# Fitting a Minibinder to a STAS Domain

The target was a STAS domain-containing protein from Dyella, possibly just one domain of it, with this sequence: MAPSKTGEFRVTSEVPDTVSVTGALNFATAANALVAMRTAFAAHDRHTLDLSGVTLCDSAGLACLLAALSEADQGGLRIAVRHVPAGMQALAQVCGVESFLH

The starting design was an 81-residue minibinder: SLEEKREKFKEIVKKIKDEELKKFLLKKVDELFEKKEKEGISLKEVVVLLLYEFISYANKKPVKVSEKEYEEIFDELIKAA

Folding the sequences together gives this model.
Amino acid sequence: MAPSKTGEFRVTSEVPDTVSVTGALNFATAANALVAMRTAFAAHDRHTLDLSGVTLCDSAGLACLLAALSEADQGGLRIAVRHVPAGMQALAQVCGVESFLH
Amino acid sequence: SLEEKREKFKEIVKKIKDEELKKFLLKKVDELFEKKEKEGISLKEVVVLLLYEFISYANKKPVKVSEKEYEEIFDELIKAA
């Protein structure tokens, strides 16, 4: 059984041009996940963020994800966001920040 | 007005119980509102960046902040923006 519960996440760059996030984006993981995403965007000039593997996202995860996208944009790197989980989309809509996800 | 929003954000941050985190975030409110004036970021973006600073601090330091307290501050800041 997968151990990807509330305390685990992974950021990978196996697909060309893409940064993939899997696991939990929540209060416990979000700051570390942001650092990992920031590093991945900077290292290889990646332009796509794939969220299909995100299994949990709360308001902390959302805030840190949006901060990472904002930082990339401020640095001139426009990131296309793909496969936003329905729960994350709904949370973003309730909070009025859905435009950050395109 | 923008100054009214800045003061409202500070009032919300002052509800945080941990004194070190509170002082840190109050300084960040001022910094982010200066960034808003300088760069034209939205109030929602100010909230997002402030919440990031909250989470980053809480994950690095042994602070007395529950996940529930974070969620309450999140809700209030989003509504105020």

Every structure and every change in binding described here was predicted, and none was measured.

The site was a largely helical surface. Small target residues, Ala60, Ala63, Cys64 and Ala67, formed its floor. The target's Phe27, Asp58 and Ser59 lay toward one end, with Ser70, Gln74, Val97 and Phe100 toward the other. The binder laid Val48, Leu51, Tyr52 and Ile55 of its helix 3 along the floor, while its helix 4 supplied Tyr70, Phe74 and Ile78.

In each trial, a script made two substitutions in the best binder so far, the incumbent. They were carried forward only if the variant scored above it.

## Helix 3 and the floor of the site

Trial 1 combined Val48Phe with Ile78Leu, and scored below the starting design. Valine had rested on target Ala63, Leu66 and Ala67; the ring left Ala67 and added Leu62, Cys95 and Val97. Leucine, like isoleucine, touched target Cys95. However, the binder's Lys35, Glu45 and Asn59 lost their hydrogen bonds to the target, which may have outweighed the extra packing.

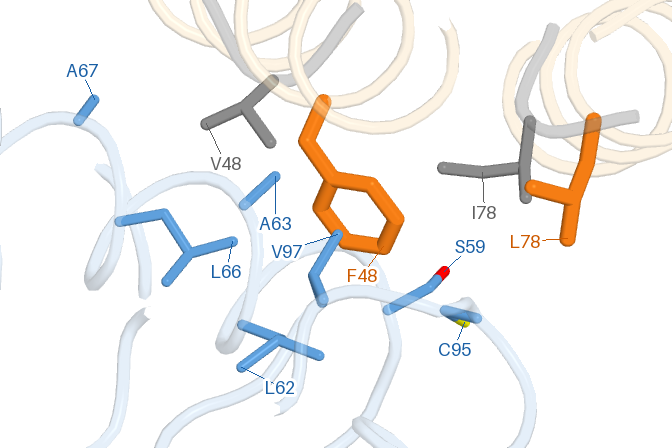
Val48Phe and Ile78Leu, with old side chains in gray, new ones in orange, and target residues including Ala63, Leu66 and Cys95 in blue. Each close-up shows one of several predicted models, with close polar atoms joined by dashes; the text counts only contacts that most of the models share.

Trial 2, Glu45Leu with Asn59Leu, was predicted to be deleterious. At opposite ends of helix 3, the glutamate had hydrogen-bonded to target Ser70 and the asparagine to the backbone of target Phe27. A leucine side chain can form neither bond, a plausible cost, although the variant could not be placed reliably.

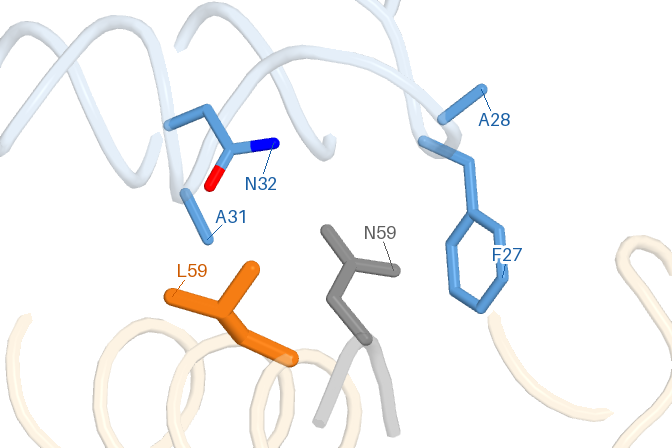
Asn59Leu near target Phe27 and Ala31, with the variant laid onto the earlier design's pose.

With Glu45Asp and Phe74Arg, in trial 3, the modelled interface deteriorated sharply. No dependable binding arrangement emerged. The shorter acid may have struggled to reach target Ser70, while arginine put a charge where a ring had lain against target Ser59 and Cys95.

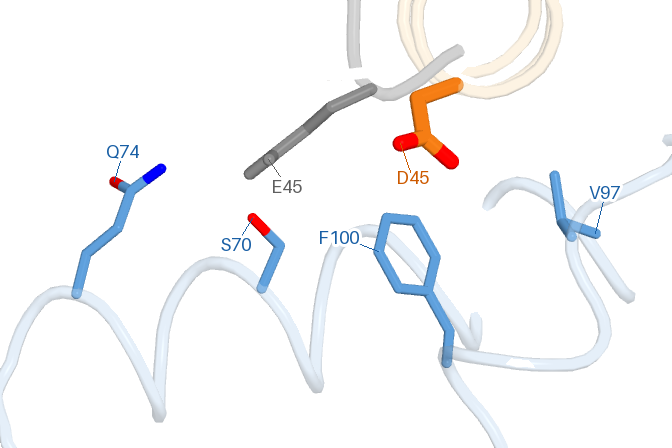
Glu45Asp beside target Ser70, Gln74 and Phe100.

Trial 4 paired Ile55Leu with Glu71Leu and scored far below the incumbent. Isoleucine had fitted against target Ala60 and Cys64, and leucine branches differently. On helix 4, replacing the glutamate removed a like charge near target Asp58, but also a hydrogen-bonding partner for target Ser59. With the resulting complex uncertain, either change could have been responsible.

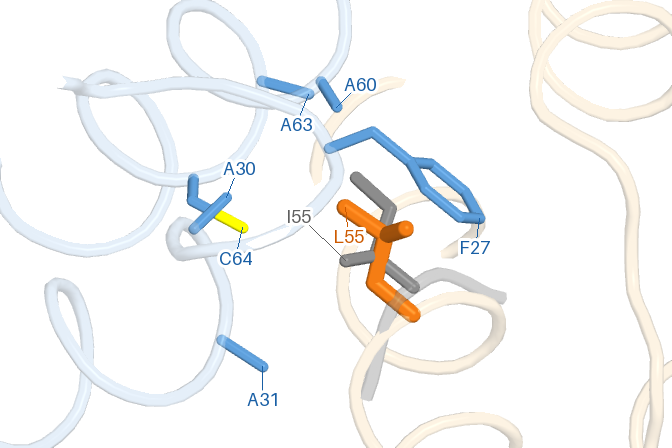
Ile55Leu among target Phe27, Ala60 and Cys64.

In trial 5, Val48Asp and Ala58Val were predicted to destabilize the complex greatly. The alanine had only grazed target Phe27, whereas the valine had sat on the nonpolar floor. The model was too uncertain to inspect, but the likelier problem was the aspartate, since burying a carboxylate strips away its water.

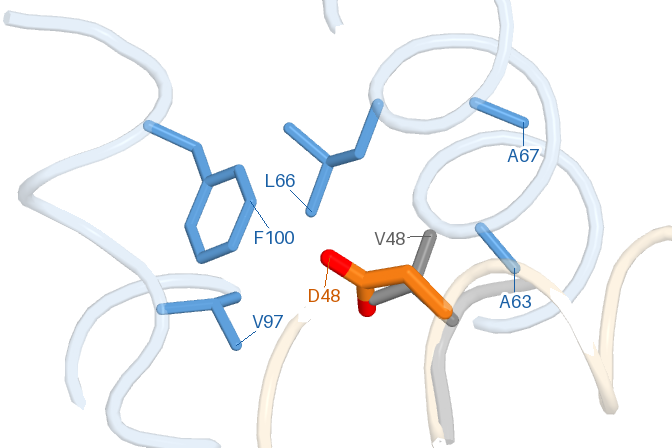
Val48Asp over target Ala63, Leu66 and Ala67, with the variant superimposed on the earlier design's pose.

Trial 6 brought Asp18Asn and Val48Phe, and the modelled interface improved, making this the new incumbent. The ring gave up target Ala63, kept Leu66 and Ala67, and reached Val97 and Phe100. Nearby, binder Ile41, Lys44 and Glu45 gained packing, though binder Tyr52 and Asn59 lost some.

Binder residue 18 lay in a loop with no lasting target contact, so broader hydrophobic coverage by the ring was the natural inference, though it was not isolated. The same ring had settled differently in trial 1, a reminder that a side chain's fit can depend on the changes that accompany it.

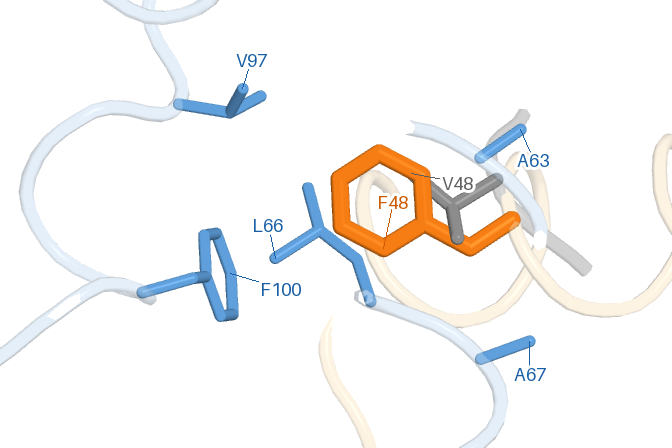
Val48Phe with target Leu66, Ala67, Val97 and Phe100.

## The margins of helix 3 and the face of helix 4

The trial 7 variant, Ser42Ile with Leu49Val, was predicted to bind more weakly. In the loop before helix 3, isoleucine leaned on target Phe100, which serine had scarcely reached. Valine, however, lost leucine's contacts with target Ala67 and Glu71. The gain in the loop apparently did not repay the shorter reach from the helix.

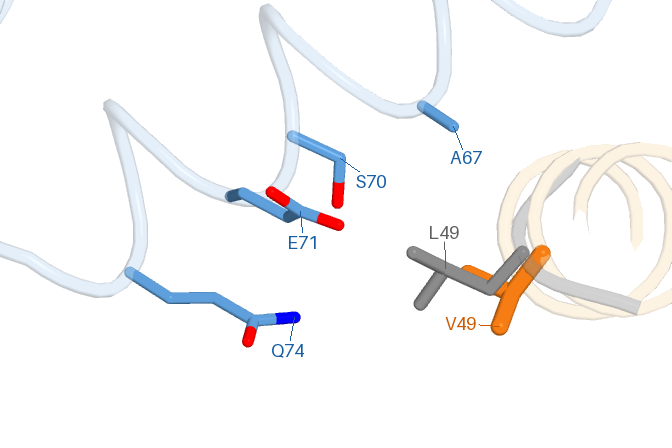
Leu49Val opposite target Ala67 and Glu71.

Trial 8 shortened two acids on helix 4, through Glu67Asp and Glu71Asp, and was predicted to be beneficial. Both glutamates had been close to the negative charge of target Asp58, and neither aspartate was. Binder Asp67 let go of target Phe27, while binder Asp71 kept the hydrogen bond to target Ser59.

The pair probably eased repulsion while preserving a polar contact, something the leucine at binder position 71 in trial 4 could not have done. Both substitutions joined the incumbent.

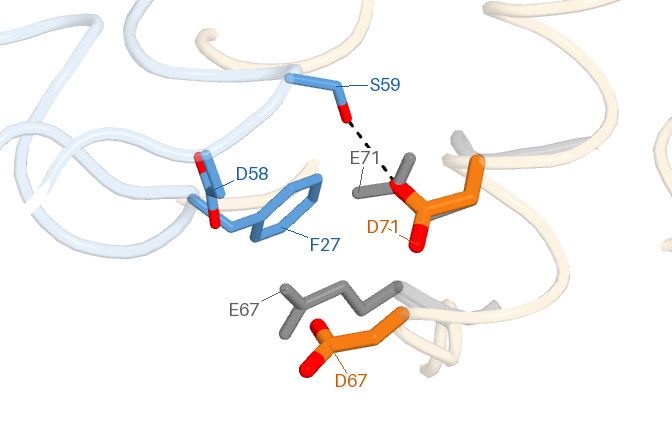
Glu71Asp and Glu67Asp near target Phe27, Asp58 and Ser59.

Phe48Val and Ser56Ile, in trial 9, scored far below this incumbent. Returning to valine removed the ring that reached target Val97 and Phe100, and isoleucine added bulk where serine had brushed target Ala31. The binder no longer had a well-defined position. Since valine had been accommodated in the starting design, the isoleucine may have shared the blame.

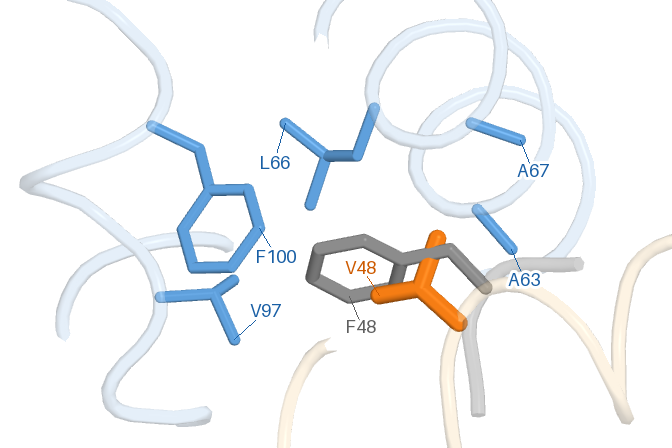
Phe48Val facing target Leu66, Val97 and Phe100.

Trial 10 introduced Tyr70Phe and Ile78Leu on helix 4; the variant was predicted to bind much more tightly and became the incumbent. Without its hydroxyl, the ring still met target Phe27, Ser59 and Ala60. Leucine only skimmed target Cys95 and Val97, where isoleucine had pressed on Cys95. Meanwhile, binder Lys44 exchanged packing against target Val97 for a hydrogen bond to the backbone of target Gly96.

That bond may have helped, as may a ring that was cheaper to bury. The contacts did not fully explain so large a gain, and neither substitution could be credited alone.

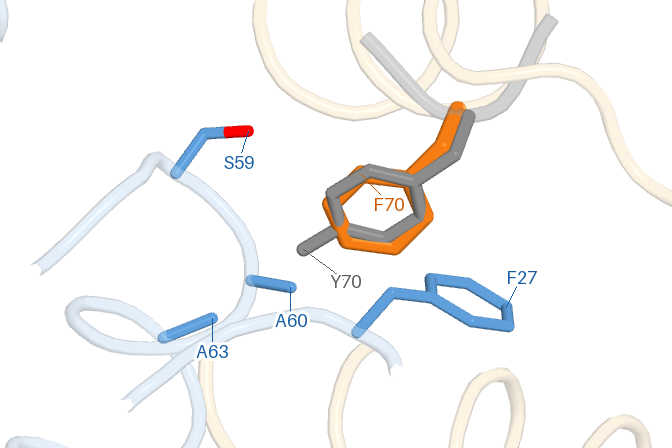
Tyr70Phe against target Phe27, Ser59 and Ala60.

## Around the target's Phe27 and Cys64

In trial 11, Leu51Gly with Ile55Met was predicted to be deleterious. Glycine surrendered most of leucine's contact with target Ala63, and it also tends to loosen helices. Methionine kept isoleucine's target partners, Phe27, Ala60 and Cys64. Although binder Asp67 gained contact with target Phe27, binder Ala58 and Asn59 lost theirs, suggesting that the end of helix 3 sat less well.

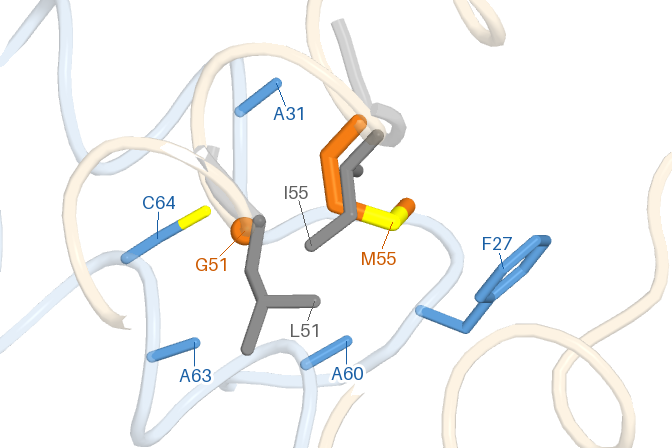
Ile55Met and Leu51Gly above target Phe27, Ala60, Ala63 and Cys64.

Trial 12 made the substitutions Lys44Arg and Asn59Gln, and the modelled interface deteriorated markedly. Arginine retained lysine's bond to target Gly96 and its packing against Phe100. Glutamine kept the backbone bond to target Phe27 and added one to Ala28. These contacts did not account for the result.

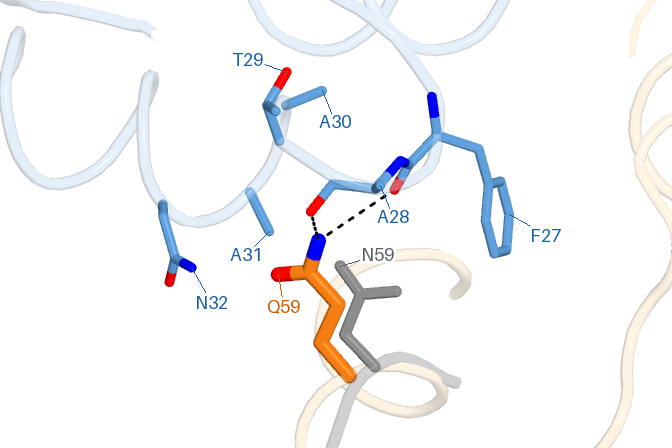
Asn59Gln alongside the target segment from Phe27 to Asn32.

Ser66Thr and Phe74Trp, in trial 13, were predicted to destabilize the complex substantially. The binder's loop residue 66 stayed clear of the target in both forms. Phenylalanine had covered target Ser59, Ala63 and Cys95, but tryptophan found no consistent partner, and binder Ala58 and Phe70 came away from target Phe27. The larger ring may not have fitted the space.

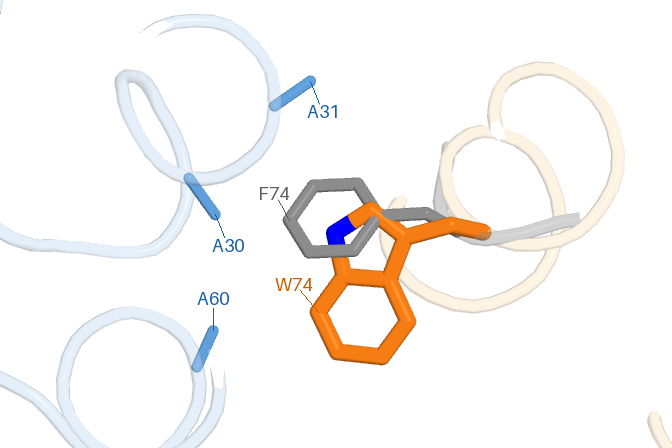
Phe74Trp with target Ala30, Ala31 and Ala60, the old binder laid onto the new pose.

Trial 14, Tyr52Lys with Leu78Tyr, scored far below the incumbent. The original tyrosine had spanned target Ala31, Leu34 and Cys64, a nonpolar patch that would probably suit a charged lysine poorly. The new tyrosine added bulk near target Cys95 and Val97. There was no trustworthy model of the complex to distinguish these effects.

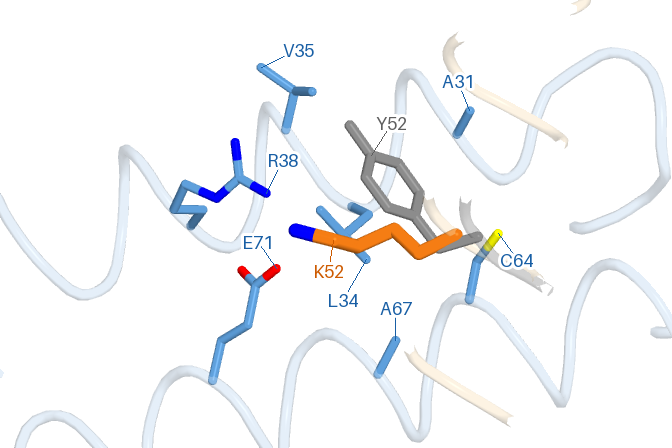
Tyr52Lys near target Ala31, Leu34 and Cys64, with the variant placed on the earlier design's pose.

For Ile55Met with Asp67Glu, in trial 15, the prediction was much weaker binding. Methionine held target Ala60 and Cys64 but lost Phe27. Glutamate reached that target ring, at the price of approaching target Asp58 again. Binder Tyr52 also lost target Cys64, and binder Ala58 and Asn59 lost target Phe27. Renewed repulsion and disturbed packing could both have contributed.

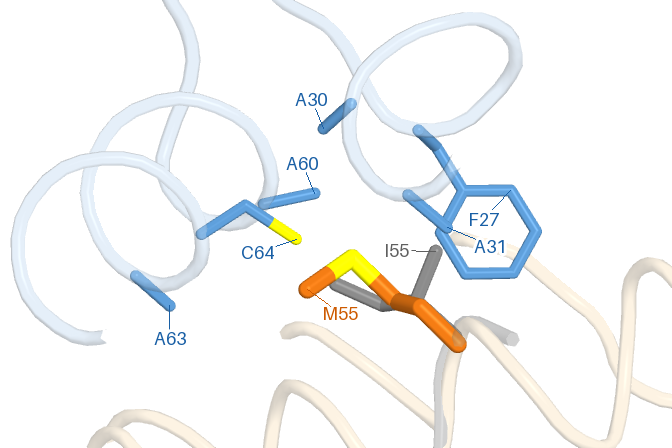
Ile55Met beside target Phe27, Ala60 and Cys64.

Trial 16 joined Leu49Phe to Ile55Met and was predicted to be strongly deleterious. The ring kept leucine's target partners, Ala67 and Glu71, and added Ser70 and Gln74. Methionine retained isoleucine's neighbours, and binder Glu45 was no longer close to the like charge of target Asp73. Nothing in these contacts explained the decline.

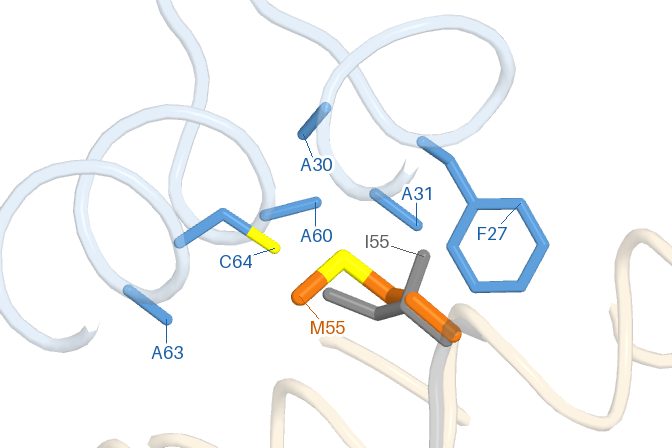
Ile55Met with target Phe27, Ala31, Ala60 and Cys64.

With Ile55Leu and Asn59Lys, in trial 17, the modelled interface deteriorated greatly. Leucine touched the same residues as isoleucine. Lysine lay against target Ala31 without asparagine's backbone bond to target Phe27, and binder Ala58 lost its packing there too. The missing bond may have mattered, as may isoleucine's shape, since every variant replacing it had scored below its incumbent.

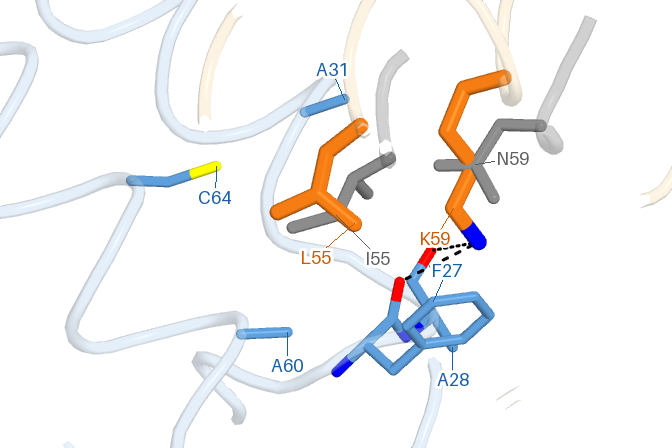
Ile55Leu and Asn59Lys among target Phe27, Ala31, Ala60 and Cys64.

## The binder's aromatic side chains

Trial 18 combined Phe48Ser with Asp71Thr and scored far below the incumbent. Serine was presumably too small and polar to replace a ring spanning target Leu66, Ala67, Val97 and Phe100. Threonine may also have failed to reproduce aspartate's bond to target Ser59, but the binder's placement was too doubtful to tell.

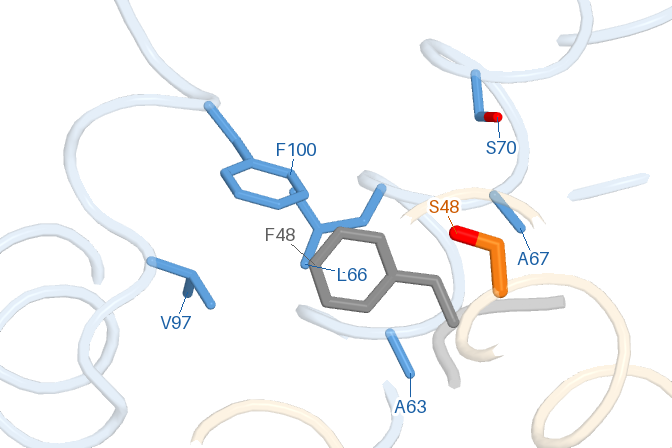
Phe48Ser opposite target Leu66, Ala67, Val97 and Phe100.

In trial 19, Tyr52Arg and Phe70Asp were predicted to destabilize the complex severely. One ring had covered target Ala31, Leu34 and Cys64, and the other target Phe27, Ser59 and Ala60. No convincing arrangement remained, consistent with the cost of putting charges against mostly nonpolar surfaces.

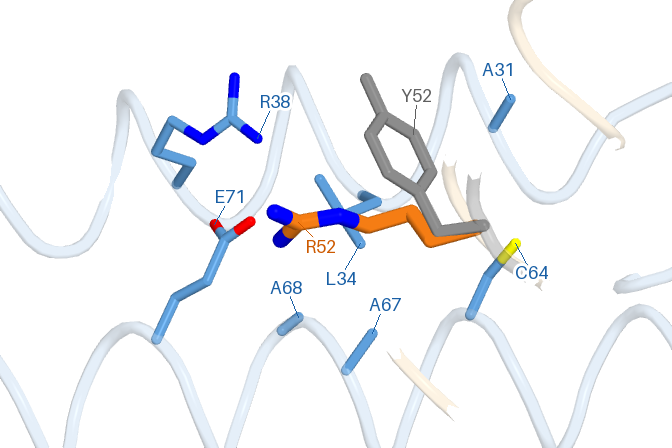
Tyr52Arg near target Leu34, Arg38 and Cys64, with the variant overlaid on the earlier design's pose.

## The interface as a whole

The best design overall came from trial 10 and carried Asp18Asn, Val48Phe, Glu67Asp, Tyr70Phe, Glu71Asp and Ile78Leu. It scored far above the start, and its interface was predicted with confidence.

Its sequence was: SLEEKREKFKEIVKKIKNEELKKFLLKKVDELFEKKEKEGISLKEVVFLLLYEFISYANKKPVKVSDKEFDEIFDELLKAA

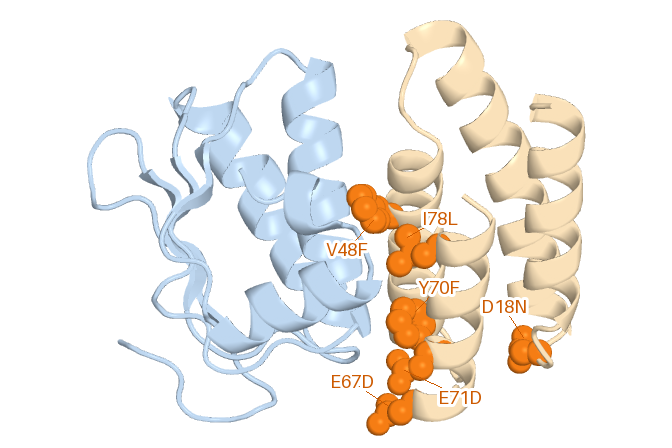
The whole final complex, with the target in pale blue, the binder in pale orange and the side chains that differ from the start as orange spheres.

What, then, did this target want? Because substitutions came in pairs, each preference remained an inference. The predictions favored a hydrophobic stripe along the binder's helix 3: Phe48 reaching target Val97 and Phe100, Leu49 and Leu51 over the alanine floor, Tyr52 against target Leu34, and the β-branched Ile55 against target Phe27, Ala60 and Cys64. On the binder's helix 4, they favored phenylalanine at both 70 and 74.

Around that core, they favored hydrogen bonds from binder Lys44 and Asn59 to the target backbone at Gly96 and Phe27, and from binder Glu45 and Asp71 to target Ser70 and Ser59, respectively. Short acids at binder positions 67 and 71 kept their distance from target Asp58.

The changes to avoid, by these predictions, were charged or very small residues in the binder's core, tryptophan at its position 74, and even conservative replacements for its Ile55 or Asn59. Extra contacts were no guarantee of tighter predicted binding; the favored design combined close nonpolar packing with polar side chains just long enough to reach their partners.